A binder for this plant sulfotransferase faces a chemically mixed surface: a largely helical patch where aliphatic and aromatic side chains lie among serines and charged groups. The problem is to cover the nonpolar parts without stranding polar ones away from water. The binder is a 70-residue helical miniprotein.

Target sequence: MSEANTDIDVIHSWSAPRSLSTSLMYSFAQRDDTEVLDEPLYAYFLKVTGAKRPYRDAVLSNMECDGNKVVKDIIFGPGEKKFRYCKHMAKQHLPGLTDELMKRGKHFILIRNPIEILPSFDEHVPSSFLELGLGDLVSLYSELSRLGKPPPVIDAADLRTDPEV

Starting binder: RKFDRERIERVVDEIIEERNFDPDRMMEVARRHGLSEEDAELAIQAVMAEILEKGDATLEELDAVRKYNQ

This is the structural model for those sequences.
Amino acid sequence: MSEANTDIDVIHSWSAPRSLSTSLMYSFAQRDDTEVLDEPLYAYFLKVTGAKRPYRDAVLSNMECDGNKVVKDIIFGPGEKKFRYCKHMAKQHLPGLTDELMKRGKHFILIRNPIEILPSFDEHVPSSFLELGLGDLVSLYSELSRLGKPPPVIDAADLRTDPEV
Amino acid sequence: RKFDRERIERVVDEIIEERNFDPDRMMEVARRHGLSEEDAELAIQAVMAEILEKGDATLEELDAVRKYNQ
């Protein structure tokens, strides 16, 4: 007898590294009506791409690797809260996932302008600007727009003090 | 470096004003301004951020920009 709630409002955040996405997720986690999922497609991403990441084998053993099963049973699965906030990295949206992922829920994109990051590069230069991942976000924006649902885009710089919840 | 930021911003502004987001064209604009390959990549990422933030790009413009990742 679980509290099977079939009316959970799923919110999808799509972001790239260095966009304050973790801080935003924790802000949503403070709400008593909201649960959060931290990168539920991560094991799927590791399995499909073969990417070498720390603790790869443990992640593959402990998280669901079948992307369509993640979408059906975890992202849109039953739960106890009114809202479910899913933090996704844009690169984890790979071809072959069920259309339900993009068609259901409310989507938004979180960006950080890379020119705004330049001052921090003076002392902490990243190994590659390719890690900024904005191209993957453009692909997501285009896909959602084609479905008639262009997502809101939030600049991480605007999150410094005021949650617009 | 001062010249990198100013040149990057000029390249971004020129690409946005032209509205031609084909990867070869964006790279041509970057080379014309003397950007290194690394700075050109940063400029193109900044173009993507501005397109997303403004939300005014057509589907054709988005498709052109997306080719850069291919």
């Amino acid at each position: 007898m679980s509290e099977a709630n079939t009316d959970i409002d799923v919110i999808h955040s799509w972001s790239a590294p260095r966009s304050l996405s973790t801080s935003l997720m924790y802000s949503f986690a403070q709400r008593d009506d909201t649960e959060v999922l931290d990168e539920p497609l991560y094991a799927y991403f590791l399995k499909v791409t073969g990417a070498k990441r720390p603790y790869r084998d443990a992640v593959l053993s402990n998280m669901e690797c079948d992307g369509n099963k993640v979408v059906k049973d975890i992202i849109f699965g039953p739960g106890e809260k009114k809202f479910r906030y899913c933090k996704h990295m844009a690169k984890q949206h790979l071809p072959g996932l069920t259309d339900e992922l993009m068609k259901r829920g409310k989507h938004f994109i979180l960006i950080r302008n890379p020119i705004e990051i330049l001052p921090s590069f003076d002392e902490h230069v990243p190994s590659s600007f390719l890690e900024l991942g904005l191209g993957d976000l453009v692909s997501l924006y285009s896909e959602l727009s084609r479905l008639g649902k262009p997502p809101p885009v939030i600049d991480a710089a605007d999150l410094r003090t005021d949650p617009e919840v | 470096r001062k010249f990198d930021r100013e040149r990057i911003e000029r390249v971004v502004d020129e690409i946005i004003e032209e509205r031609n987001f084909d990867p070869d064209r964006m790279m041509e604009v970057a080379r014309r301004h003397g950007l290194s390959e690394e700075d050109a990549e940063l400029a193109i990422q900044a173009v993507m951020a501005e397109i997303l933030e403004k939300g005014d790009a057509t589907l054709e413009e988005l498709d052109a920009v997306r080719k850069y990742n291919q």

All structures and binding outcomes here are computed predictions, with no affinity measurements behind them. Each candidate carries one binder mutation and is compared with the template, the best design so far.

The first candidate is R5T, in helix 1, where the arginine lies against target I115 and L118 and hydrogen-bonds to the I115 backbone. The binder's predicted grip on the target stays about as it was. Threonine keeps only the L118 contact, which suggests that the hydrogen bond contributes little.

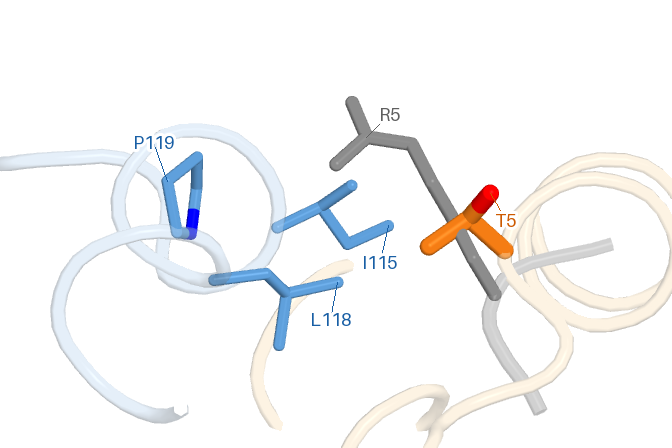
R5T beside target I115, L118 and P119, with the old side chain gray, the new one orange and target residues blue. Each close-up shows one of several predicted models, with close polar atoms joined by dashes; only those that persist from model to model count as bonds in the text.

L62Y replaces a helix 4 leucine that rests on target Y141 and S142. For this variant, we'd expect weaker binding than the template's. Tyrosine contacts V138 and Y141 but leaves S142, and binder R5 slips off target L118. The rigid ring may be a poorer match for the space that leucine fills.

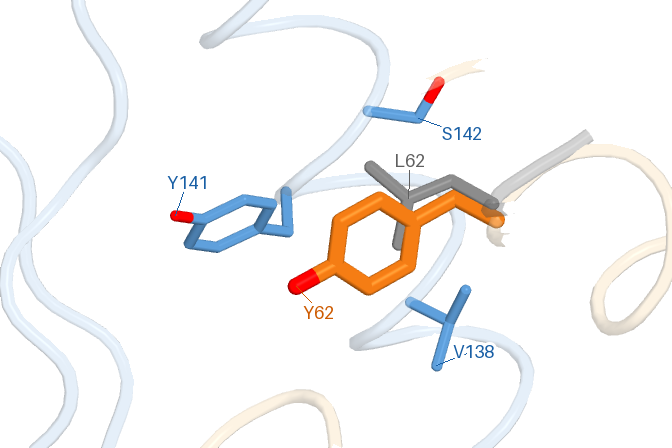
L62Y with target V138, Y141 and S142.

L59H changes a helix 4 residue that only grazes target S142, S145 and R146. The predicted effect on binding is negligible. Histidine settles against S145 and R146, while binder R5 loses target L118. Contacts at this polar edge probably offer little advantage over contact with water.

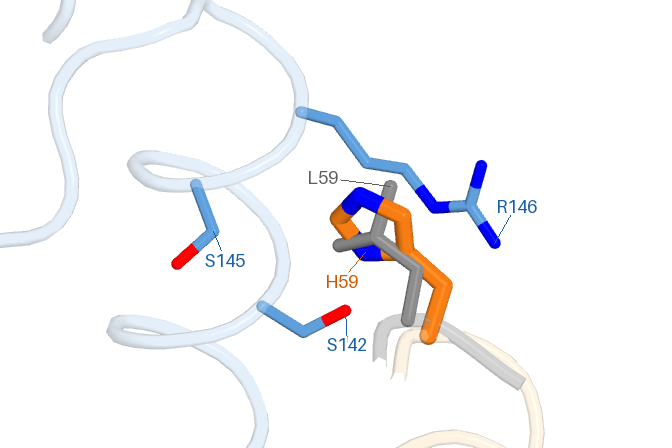
L59H with target S142, S145 and R146.

R66M, also in helix 4, replaces an arginine lying against target S139. My guess from the model is that it strengthens binding. Methionine spans V138, S139 and S142, and binder N69 gains a hydrogen bond to S139. Binder E41 and L42 lose target F129, and binder V65 loses V138. A flexible, uncharged side chain probably covers this valine and its neighboring serines at a lower desolvation cost than arginine. R66M joins the template.

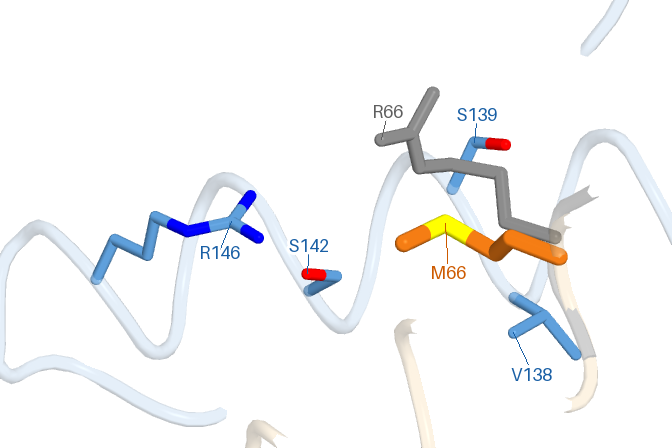
R66M with target V138, S139, S142 and R146.

L52G removes a helix 3 side chain nestled among target I111, L137, V138, Y141 and V153. As I read the prediction, it is a large loss for binding. The model finds no reliable bound arrangement, so no new contacts can be described. Glycine would leave this hydrophobic pocket empty, and its flexibility may also destabilize the helix.

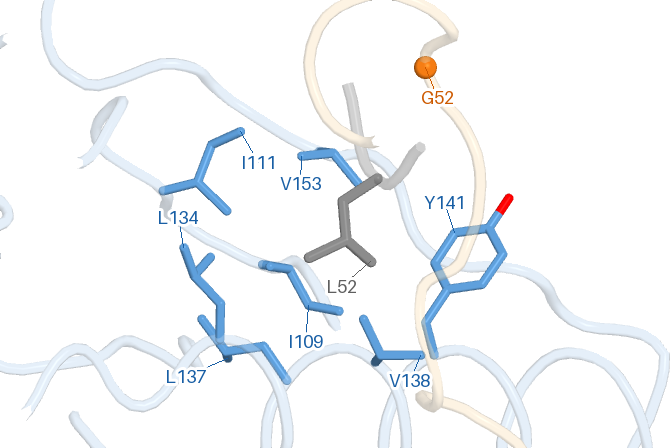
L52G laid onto the template's pose, with target I109, I111, L134, L137, V138, Y141 and V153.

E53H alters the next position in helix 3, where the glutamate sits near another negative charge, target D155. The modelled hold on the target is essentially unchanged. Histidine touches I111 and D155, while binder Q45 loses a hydrogen bond to the target L134 backbone. Removing the acid should ease repulsion, but any benefit appears small or offset.

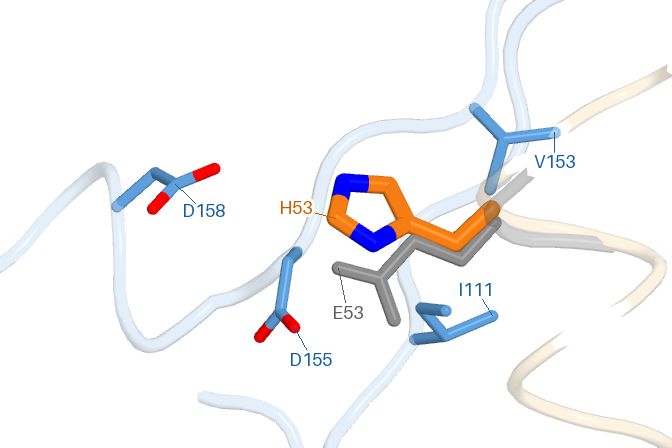
E53H with target I111, V153, D155 and D158.

Q45Y replaces that helix 3 glutamine, which in the template contacts target L132 and L134 and bonds to the L134 backbone. Here we'd expect stronger binding than the template's. Tyrosine gives up the hydrogen bond and lies against L130 and L134. Elsewhere, binder L59 reaches target S145, binder M48 leaves G135, and binder E53 touches D155 and approaches the like charge of D158. An aromatic face probably covers the leucines better than a polar amide. The template now carries Q45Y/R66M.

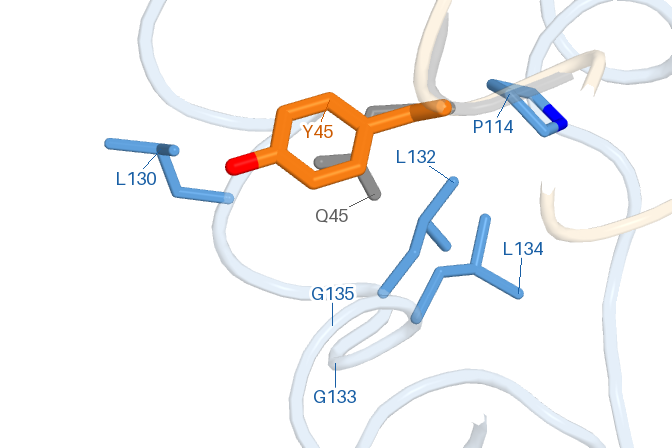
Q45Y with target P114, L130, L132, G133, L134 and G135.

A49Q enlarges a helix 3 alanine that sits against target N113 and L134. The computed effect on binding is strongly unfavorable. Glutamine adds contacts with I111 and P114, but binder I8 and E9 come away from target I115, and binder E53 from D155. The longer side chain seems to act as a wedge, gaining local contacts while displacing helix 1.

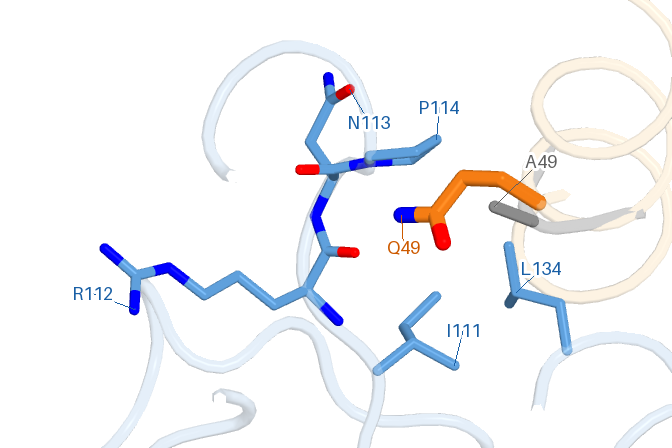
A49Q with target I111, R112, N113, P114 and L134.

L62V shortens the leucine on target Y141 and S142. Going by the prediction, my guess is that it weakens binding. Valine touches the same residues, so the contacts alone do not explain the result. It may fill the space less completely, and its branching near the backbone is less suited to a helix.

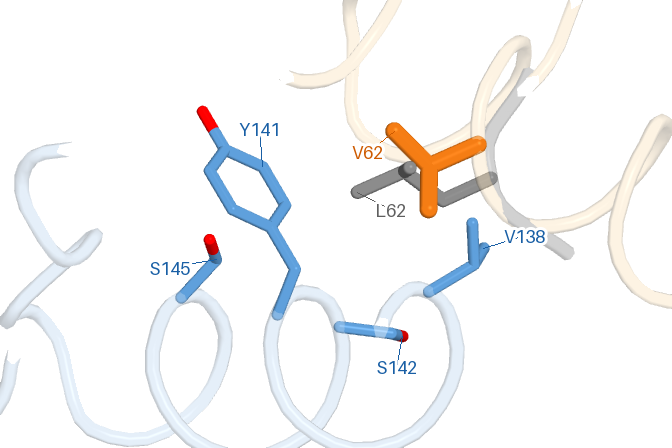
L62V with target V138, Y141, S142 and S145.

E50R reverses the charge of a helix 3 residue that just brushes target N113. I read it as a non-event for predicted binding. Arginine finds no lasting partner on the target, while binder E53 shifts toward I111 and away from D155 and D158. Position 50 probably faces mostly solvent, where either charge is tolerated.

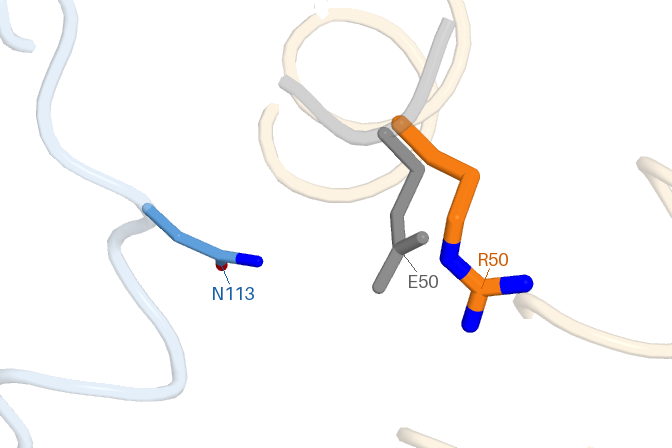
E50R with target N113.

L52H puts an imidazole in place of the leucine among target I111, L137, V138, Y141 and V153. The predicted grip loosens sharply. As with glycine, the model cannot place the binder with confidence. Bulk alone is apparently insufficient: the pocket seems to need a nonpolar occupant of suitable shape, and it offers histidine's nitrogens few partners.

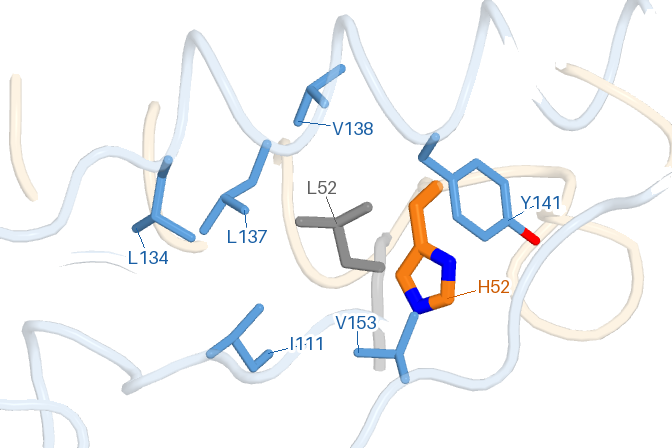
L52H laid onto the template's pose, with target I111, L134, L137, V138, Y141 and V153.

L42P introduces proline into helix 3, at a leucine touching target P114, L118 and F129. We'd expect binding on par with the template's. Proline contacts L130 instead, binder A46 gains target P114, and binder N69 loses its hydrogen bonds to target G135 and S139. Proline usually disrupts helices, and the contacts do not clearly explain why it is tolerated here.

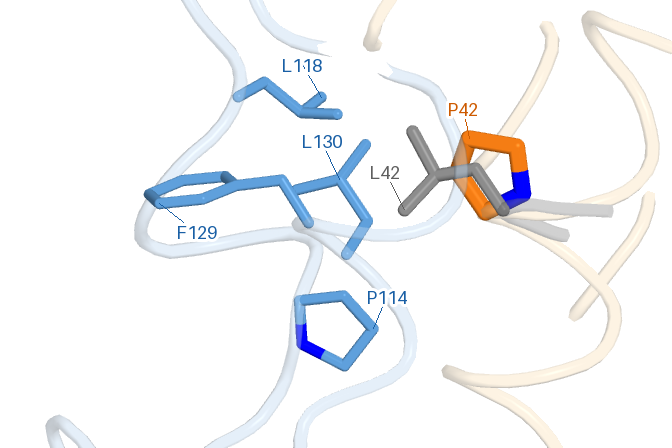
L42P with target P114, L118, F129 and L130.

L62H again replaces the helix 4 leucine against target Y141 and S142. In the model, this is highly unfavorable for binding. Histidine retains only Y141, and binder L59 loses target S145. Together with tyrosine and valine, this suggests that the position depends on both leucine's shape and its nonpolar character, and histidine supplies neither.

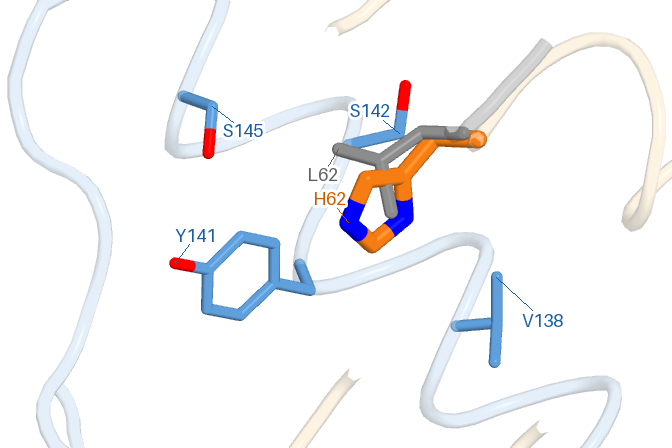
L62H with target V138, Y141, S142 and S145.

A49I exchanges the alanine beside target N113 and L134 for a larger hydrophobic residue. My expectation is that it weakens binding greatly. Isoleucine also reaches I111 and P114, and binder E53 gains I111, but binder I8, E9 and A46 all lose target I115. Since polar glutamine and nonpolar isoleucine cause similar displacements, size is the likely problem.

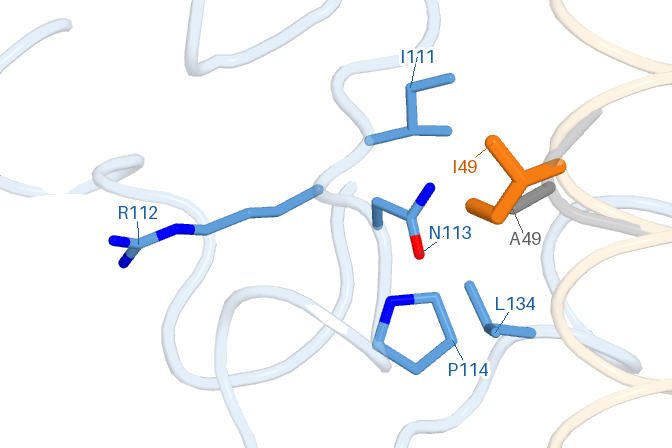
A49I with target I111, R112, N113, P114 and L134.

M48F changes a helix 3 methionine lying across target L134 and V138. The way I see the prediction, it is a loss for binding. Phenylalanine keeps both contacts and adds G135, so no missing contact accounts for the decline. A rigid ring may follow this surface less closely than methionine's flexible chain.

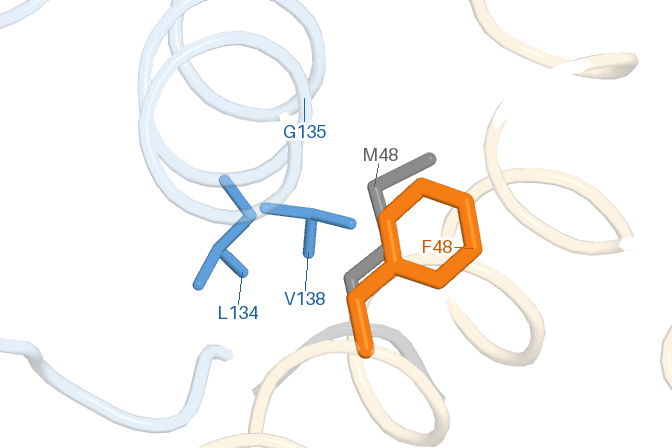
M48F with target L134, G135 and V138.

E53R reverses the charge of the glutamate that now touches target D155 and lies near D158. The binder's predicted grip tightens. Arginine only skims I111, V153 and D155, with no salt bridge evident, and binder E9 loses target I115. The likely benefit is longer-range attraction replacing repulsion near the aspartates. That would fit the indifferent result for mostly uncharged histidine, although it was tried on an earlier template. E53R is carried forward.

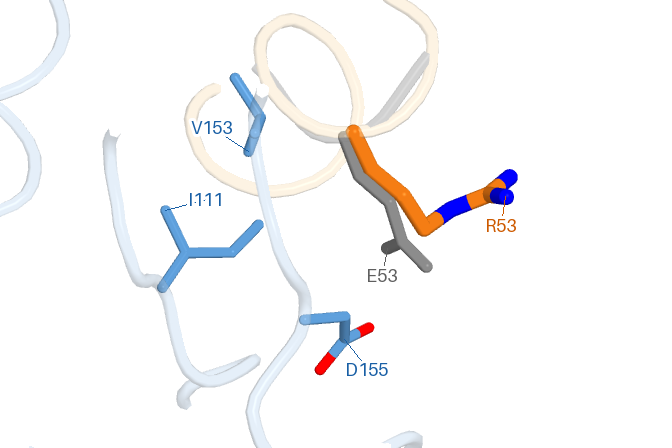
E53R with target I111, V153 and D155.

The best design overall is Q45Y/E53R/R66M. It is predicted to bind far better than the starting binder, and its interface is modelled with confidence.

Final binder: RKFDRERIERVVDEIIEERNFDPDRMMEVARRHGLSEEDAELAIYAVMAEILRKGDATLEELDAVMKYNQ

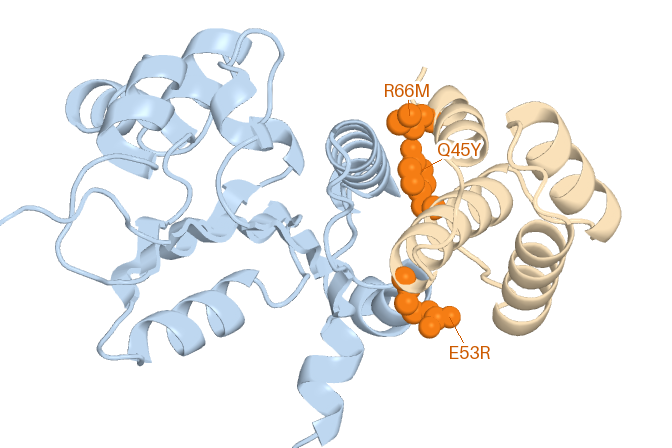
The final complex, with the target pale blue, the binder pale orange and side chains that differ from the start shown as orange spheres.

The predictions favor a hydrophobic interface built on helices 3 and 4, with closely matched side-chain shapes. Binder L52 appears to anchor it in the pocket of target I111, L137, V138, Y141 and V153. Leucine is also preferred at binder position 62, against target Y141 and S142, and position 49 does best as a small alanine beside target L134. Flexible methionines suit positions 48 and 66 around target V138, while tyrosine suits position 45, over target F129, L130 and L134.

At the margins, the predictions favor a positive charge at binder position 53, near target D155. The final model also has a salt bridge from binder D63 to target R146 and a hydrogen bond from the binder G55 backbone to target Y141, though neither is tested by mutation. Binder positions 5, 42, 50 and 59 each tolerate the one substitution tried.

The changes to avoid, by these predictions, are emptying the pocket at binder position 52 or putting a polar group in it, adding bulk at 49, and placing rings at 48 or 62. Even shortening L62 to valine is disfavored. Extra contacts at one position appear to help only when the rest of the binder stays seated on the target.